# Nanobody substitutions against a ParB N-terminal domain-containing protein

The target is a ParB N-terminal domain-containing protein from Faecalibaculum rodentium.

Target sequence: MNYYDIQCLAQINEVDGDKVDELVASMLENGWQGAPILAIPDSMLITGSHRIAALRTIWDRYNTGEYEDNEVLEAKAAELLNNDDIAYDVTDLVEDAFQSYRELNDEEPEFDFDEIGWIFEGTEVEQWKSEIAEW

Starting nanobody, numbered sequentially along the chain: QVQLQESGGGLVQAGGSLRLSCAASGSVSSIESAGWYRQAPGKQREFVAISYVGLRGYAGSVKGRFTISRDNAKNTVYLQMNSLEPEDTAVYYCNVVIERQDYWGQGTQVTVSA

Backbone model:
């Protein structure tokens, strides 16, 4: 998934503006690096509050013409926003884990975002555990 | 053809509690996602809480004080608001997603006095 697949999802929380500025500079210089943002499309972001804030800043500047006089920077912004490695859809992992929870416990799961690390243990997402600040 | 009715708003003193309710009626098949947003005068609408099939998220300013919950049998979404502060004063809106369509409530006023 790229930025446009997650653009409208709510940013969970307050971010450090200085850290966001650093990420904007790094993303424009180096492209997307590290683990994807974990998301449920059409619902919520699981991780990546600072990284989504940085992407929104780049998107806004790109669409208001801030980069139009710098062809290299404009191309980097466009390439970044269309990069398919930015986000990973965890919908099936969450739904499958929650269905198993219902069957084992005979009750509905109710978990906060920071309580669900167990869902990702033993899955392909676990490979990113050490790189995800908000896991 | 879904209609949302919000209730539970009002005036409360700082440190108090309120429980907001948002009842969905009409052609309600299944609520996939439910959320609460708020808008104070002169400010943009801001995220408060969201629930997806039991997975919950909160704005940092309300985390630990507010709890979103659902009663699927009643097609109703709740926001339990504890330890209320004057800065929580706003119109609160519920949002639900049913069959990939967003529905919004009319808003309910919450006022927290010092």
């Amino acid at each position: 998934m790229n930025y446009y697949d997650i653009q409208c999802l709510a940013q969970i929380n307050e971010v450090d503006g200085d850290k966001v500025d650093e990420l904007v500079a790094s993303m424009l210089e180096n492209g997307w690096q590290g683990a994807p943002i974990l998301a449920i499309p059409d619902s919520m972001l699981i991780t990546g509050s600072h990284r989504i804030a940085a992407l929104r800043t780049i998107w806004d500047r790109y669409n208001t013409g801030e980069y139009e006089d710098n062809e290299v920077l404009e191309a980097k912004a466009a390439e970044l926003l269309n990069n398919d490695d930015i986000a990973y859809d965890v919908t099936d992992l969450v739904e499958d884990a929650f269905q198993s929870y219902r069957e084992l416990n005979d009750e509905e799961p109710e978990f906060d975002f920071d309580e669900i690390g167990w869902i990702f243990e033993g899955t392909e997402v676990e490979q990113w555990k050490s790189e995800i600040a908000e896991w | 053809q879904v209609q949302l009715q919000e209730s539970g708003g009002g005036l409360v003193q700082a440190g108090g509690s309120l429980r907001l309710s948002c009842a969905a009626s009409g052609s309600v098949s299944s609520i996939e996602s439910a959320g609460w947003y708020r808008q104070a005068p002169g400010k943009q609408r801001e995220f408060v809480a969201i629930s997806y099939v039991g997975l919950r998220g909160y704005a940092g300013s309300v985390k630990g004080r507010f709890t979103i919950s659902r009663d699927n049998a009643k097609n109703t979404v709740y926001l339990q608001m504890n330890s209320l502060e004057p800065e929580d004063t706003a119109v609160y809106y519920c949002n639900v997603v049913i069959e990939r369509q967003d529905y919004w409530g009319q808003g309910t006023q919450v006022t927290v006095s010092a």

All structures and binding effects here are computed predictions, not experimental findings.

1. Y52K/R56Y changes two CDR2 residues. Tyr52 packs against the target's Ile40, Ser43 and Glu95, hydrogen-bonding to the last. Arg56 forms salt bridges with target Glu110 and Asp112 and backbone hydrogen bonds with Phe111 and Phe113. The pair is predicted to compromise affinity severely and is dropped. No reliable pose emerges; losing both ring packing and salt bridges may be too much.

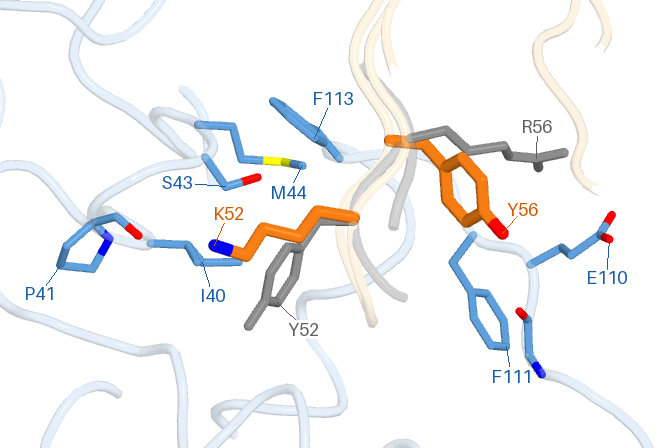
Y52K/R56Y laid onto the earlier pose near target Ile40, Ser43 and Glu110, with old side chains gray, new ones orange and target residues blue. Only one of the repeated predictions is pictured each time, with dashes for its possible hydrogen bonds; some don't hold up in repeat predictions, and the text doesn't count them.

2. V53I/G57D alters two lightly engaged CDR2 positions: Val53 grazes the target's Phe98, Arg102 and Pro109, and Gly57 its Phe113. With these substitutions the modelled complex weakens, and neither is kept. The pose is uncertain, but a carboxylate would plausibly sit badly beside a phenylalanine on this acidic target.

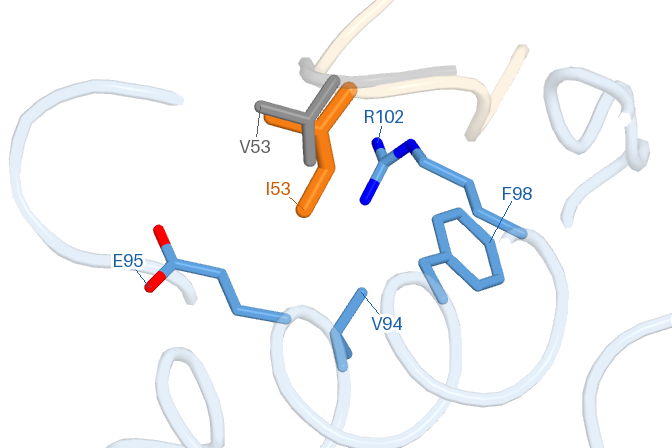
V53I with target Val94, Glu95, Phe98 and Arg102.

3. I50T/R56P replaces Ile50, which rests on the target's Ser43 and Met44, and the salt-bridging Arg56. The change seems to hurt predicted binding and is discarded. There is no dependable pose, though I suspect the proline, which lacks the amide hydrogen needed for full backbone pairing.

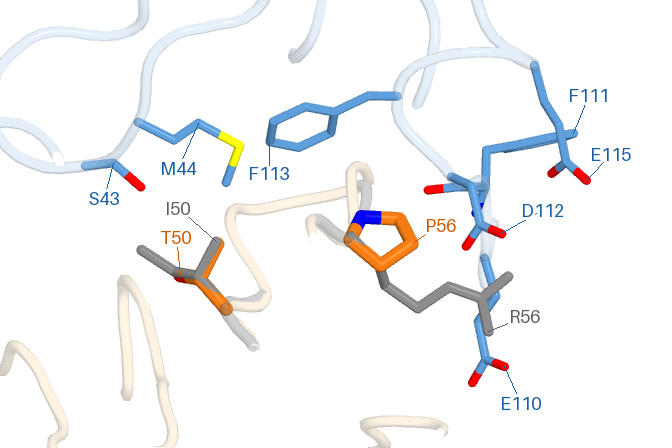
I50T/R56P laid onto the earlier pose, with target Ser43, Met44 and Glu110 to Phe113.

4. G54I adds a branched side chain to a CDR2 glycine whose backbone hydrogen-bonds to the target's Phe111. As I read the prediction, this is a loss for binding, so glycine stays. The mutant cannot be placed with confidence; the loop may need glycine's small size or unusual backbone angles.

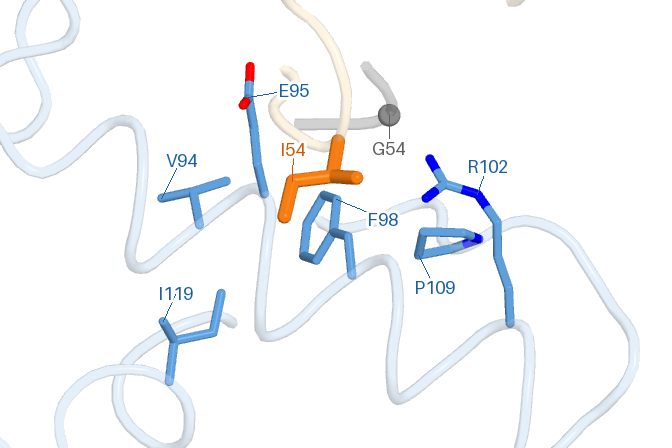
G54I laid onto the earlier pose, with target Phe98, Arg102 and Pro109.

5. I50E/Y52E puts glutamates in place of Ile50, on the target's Ser43 and Met44, and Tyr52, the partner of its Glu95. Predicted engagement fades sharply, and the mutant is set aside. No convincing pose is found. Bringing two negative charges toward target Asp42 and Glu95 while giving up hydrophobic packing is the likely problem.

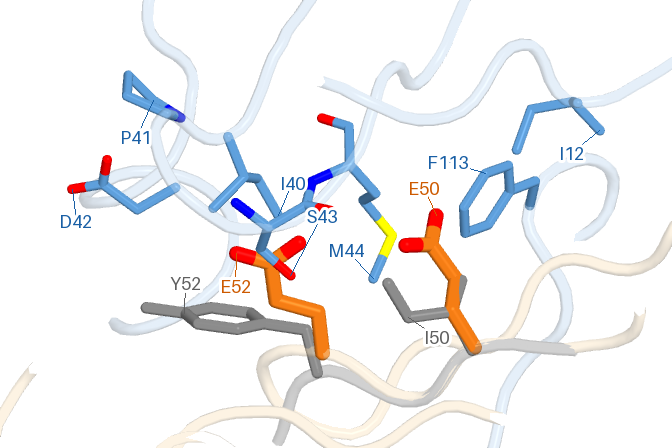
I50E/Y52E laid onto the earlier pose, with target Ile40, Asp42, Ser43 and Met44.

6. G54Y puts an aromatic ring on the glycine that pairs with the target's Phe111. Computed affinity is lower than for the starting nanobody, still the best design so far. The pose is again unresolved, but two differently shaped side chains faring poorly suggests that glycine itself matters.

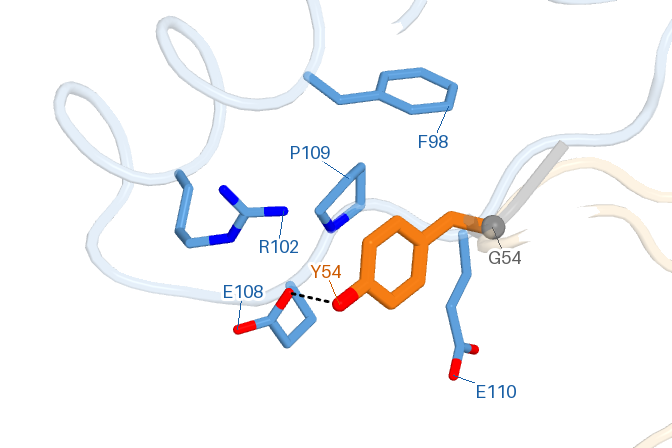
G54Y with target Phe98, Arg102 and Glu108 to Glu110.

7. S33T/R56L changes Ser33 in CDR1, which hydrogen-bonds to the target's Ser43, and Arg56, which bridges to its Glu110 and Asp112. The pair boosts predicted affinity and becomes the best design so far. Thr33 keeps the hydrogen bond and adds packing on Ser43. Leu56 retains the backbone pairing and leans on Glu110, while the nanobody's Lys63 and Arg100 gain salt bridges to target Asp112 and Asp42. Arg56's own salt bridges thus appear dispensable, though either substitution could account for the gain.

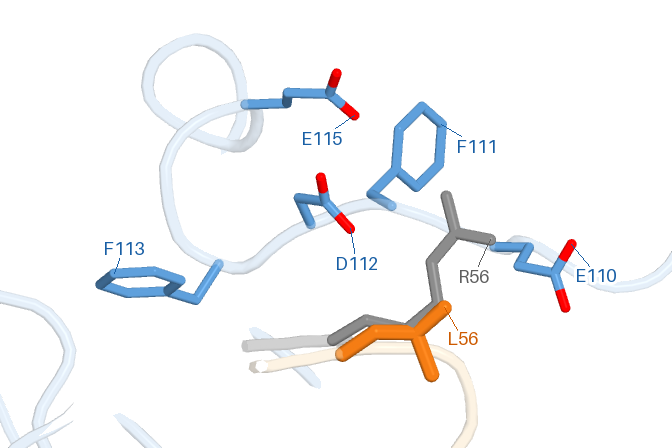
R56L with target Glu110, Phe111, Asp112 and Phe113.

8. G54I/L55F alters Gly54, paired with the target's Phe111, and Leu55, which nestles among its Met44, Phe98, Phe113 and Ile116. The complex is predicted to weaken greatly, and the pair is dropped. Without a trustworthy pose there are no contacts to compare. Since G54I is unfavorable alone, this says little about Phe55.

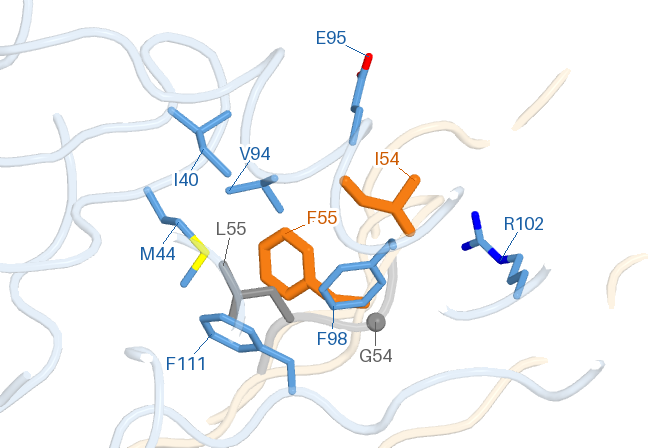
G54I/L55F with target Met44, Val94, Phe98 and Phe111.

9. T33S/L56K/G57L changes Thr33, on the target's Ser43; Leu56, paired with its Phe111 and Phe113; and Gly57, which only brushes its Ile12 and Phe113. The combination seems to help predicted binding, and all three substitutions carry forward.

The pose shifts. Ser33 still holds Ser43, but Lys56 now pairs with the backbone of target Pro109 and Phe111, and Gly54 loses its bond to Phe111. Leu57 packs on target Met44, Phe111, Phe113 and Ile116, much of the patch Leu55 occupied. In the framework, Tyr37 takes over target Ala10 from Phe47, and Gln44 reaches target Glu14 and Val15. Filling the hydrophobic patch from position 57 is an attractive explanation, but no mutant isolates it.

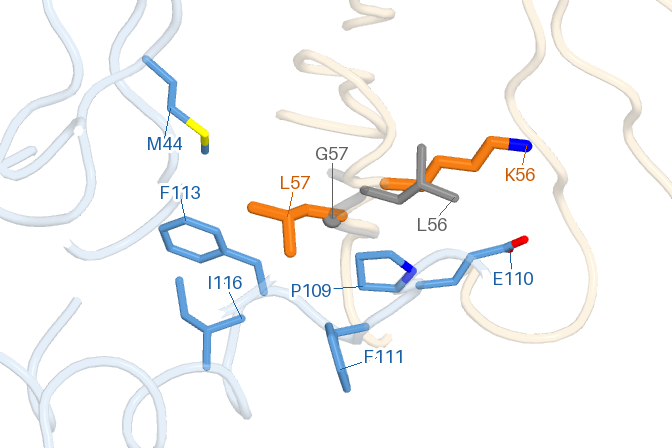
L56K/G57L, with the old binder laid onto the new pose, beside target Met44, Pro109, Phe111, Phe113 and Ile116.

10. I50N/L55F replaces Ile50, now touching only the target's Met44, and Leu55, now on its Phe98 and Pro109. I read this as a gain for modelled binding, and both are kept. Asn50 stays on Met44 and adds a hydrogen bond to target Ser43, while Phe55 extends its packing to target Val94. The nanobody's Phe47 also reaches Met44, and Gly54 makes a backbone hydrogen bond to target Arg102. A neutral amide beside a hydroxyl and a larger ring on a hydrophobic surface could both contribute.

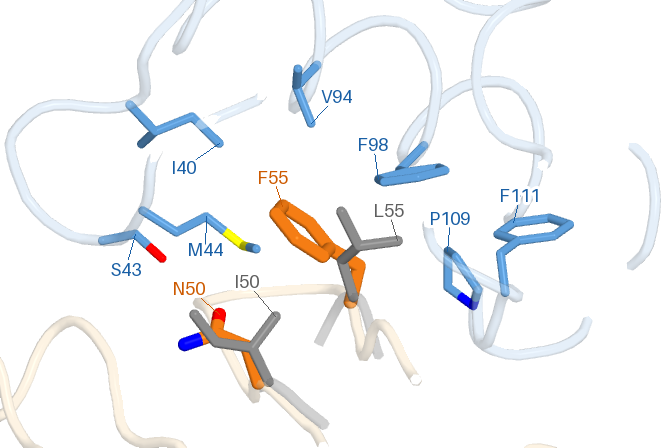
I50N/L55F with target Ser43, Met44, Val94, Phe98 and Pro109.

11. D102K reverses the charge of a CDR3 aspartate that packs on the target's Cys8. Engagement is expected to fade steeply, so aspartate stays. Lys102 adds contact with target Leu9 and a hydrogen bond to the Pro41 backbone, but the nanobody's Arg100 loses Pro41 and its Leu57 loses target Phe113. Perhaps the long, positive side chain displaces Arg100 and unsettles the fit.

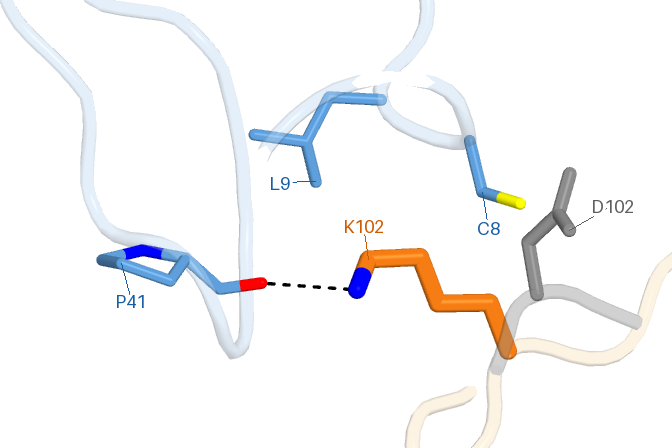
D102K with target Cys8, Leu9 and Pro41.

12. V97R lengthens a CDR3 valine that sits against the target's Asp42. Predicted affinity is far lower than for the best design so far, and the mutant is discarded. Arg97 touches target Leu9, Asp42 and Ser43 and hydrogen-bonds to the Pro41 backbone. These added contacts do not explain the drop; the charge may be costly to bury without a salt bridge.

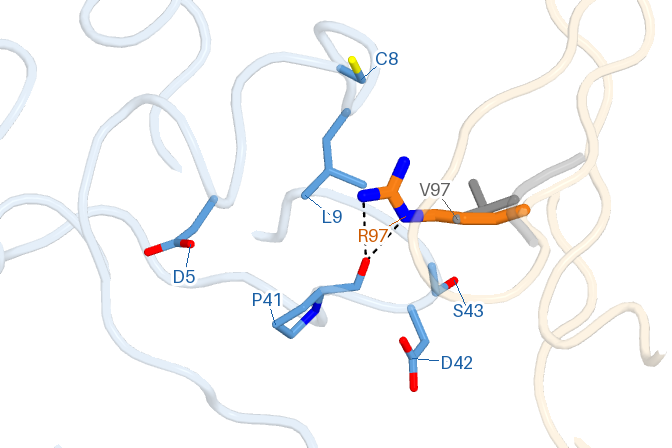
V97R with target Leu9, Pro41, Asp42 and Ser43.

13. S33L replaces the serine that packs on and hydrogen-bonds to the target's Ser43. The substitution badly compromises computed affinity and is not retained. Leu33 contacts target Ser43 and Met44 without the hydrogen bond. Despite some new packing elsewhere, the nanobody's Gln44 lets go of target Glu14 and Val15, and its Phe47 leaves Met44. Leucine's bulk probably pushes the framework out of position.

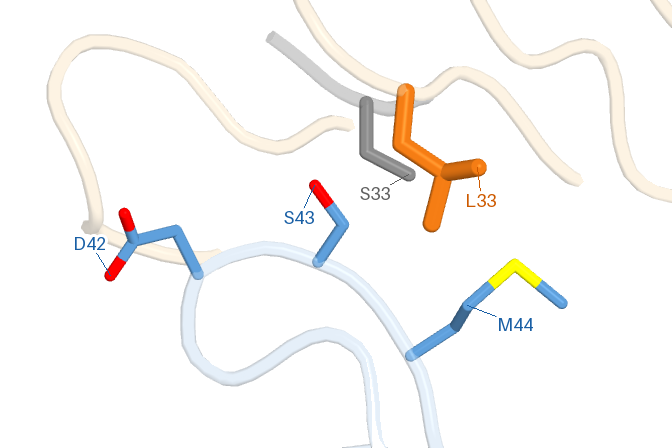
S33L with target Asp42, Ser43 and Met44.

14. N50W/Y58S changes Asn50, on the target's Ser43 and Met44, and Tyr58, whose backbone now pairs with its Phe111 and Phe113. With this pair the modelled complex weakens drastically, and both are dropped. No credible pose results. Tryptophan may overfill the space at Met44, or serine may support the paired strand less well than tyrosine.

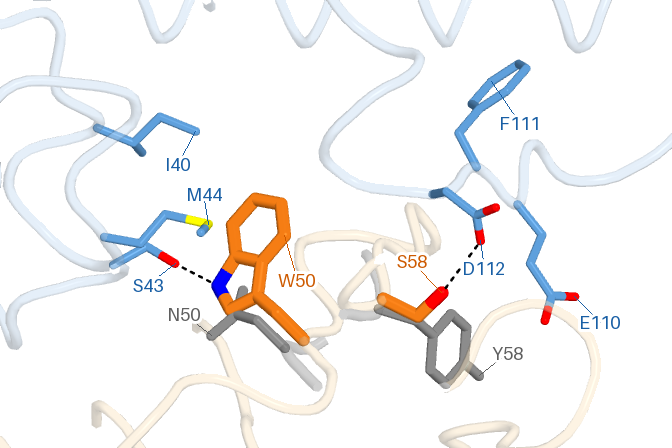
N50W/Y58S with target Ser43, Met44 and Phe111.

15. E32N neutralizes a CDR1 glutamate lying against the target's Asp42. The change seems to help in the model and gives a new best design so far. Asn32 makes no lasting target contact, while the nanobody's Phe47 gains a backbone hydrogen bond with target Ile12. The benefit most likely comes from relieving repulsion between two carboxylates.

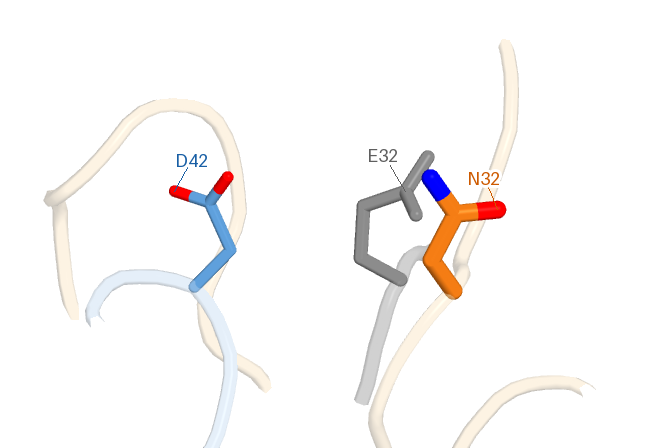
E32N with target Asp42.

16. S33A removes the hydroxyl that hydrogen-bonds to the target's Ser43. To my eye this is a non-event for predicted binding, and serine stays. Ala33 still packs on Ser43 without the bond. Taken with the threonine and leucine mutants, this suggests that small size matters more here than the hydroxyl.

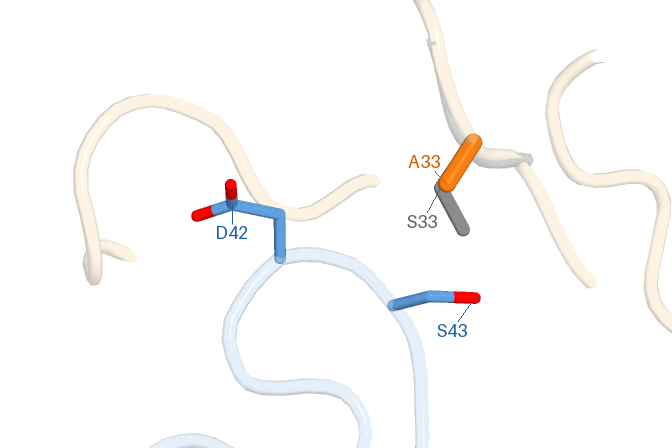
S33A with target Asp42 and Ser43.

The best design overall is mutant 15, which differs from the start by E32N/I50N/L55F/R56K/G57L. It is predicted to bind far better, with a confidently modelled interface.

Final sequence: QVQLQESGGGLVQAGGSLRLSCAASGSVSSINSAGWYRQAPGKQREFVANSYVGFKLYAGSVKGRFTISRDNAKNTVYLQMNSLEPEDTAVYYCNVVIERQDYWGQGTQVTVSA

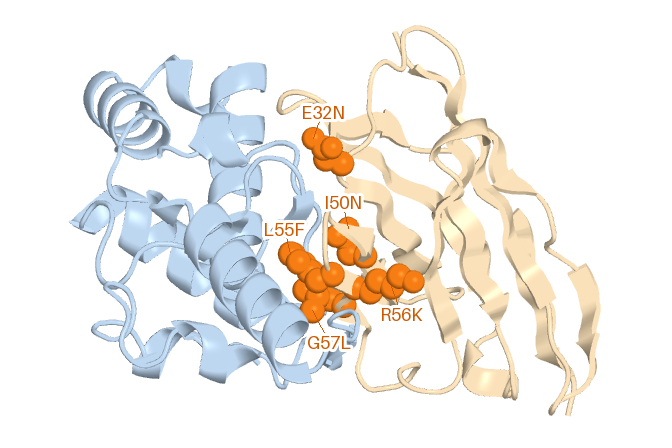
The final complex, with the target pale blue, the binder pale orange and side chains that differ from the start as orange spheres.

Against this target, the predictions favor a CDR2 that pairs its backbone, through positions 56 and 58, with target Pro109, Phe111 and Phe113. Hydrophobic side chains flank that pairing: Leu57 on the patch formed by target Met44, Phe98, Phe111, Phe113 and Ile116, and Phe55 on target Val94, Phe98 and Pro109. Position 56 need not form a salt bridge, and glycine is the preferred residue tried at 54.

Around target Ser43, the models favor a small residue at nanobody position 33, a compact neutral one such as asparagine at 50, and Tyr52 reaching to target Glu95. The nanobody's Tyr37, Gln44 and Phe47 extend the interface along the target loop from Ala10 to Val15. In CDR3, compact Val97 and Asp102 accompany Arg100, which forms a salt bridge with target Asp5.

The predictions argue against an acid at position 32, bulk at 33 or 54, and long basic side chains at 97 or 102, even though the target is acidic. Proline at 56, tryptophan at 50 and acids at 50, 52 or 57 are also suspect, although each was tried only alongside another substitution.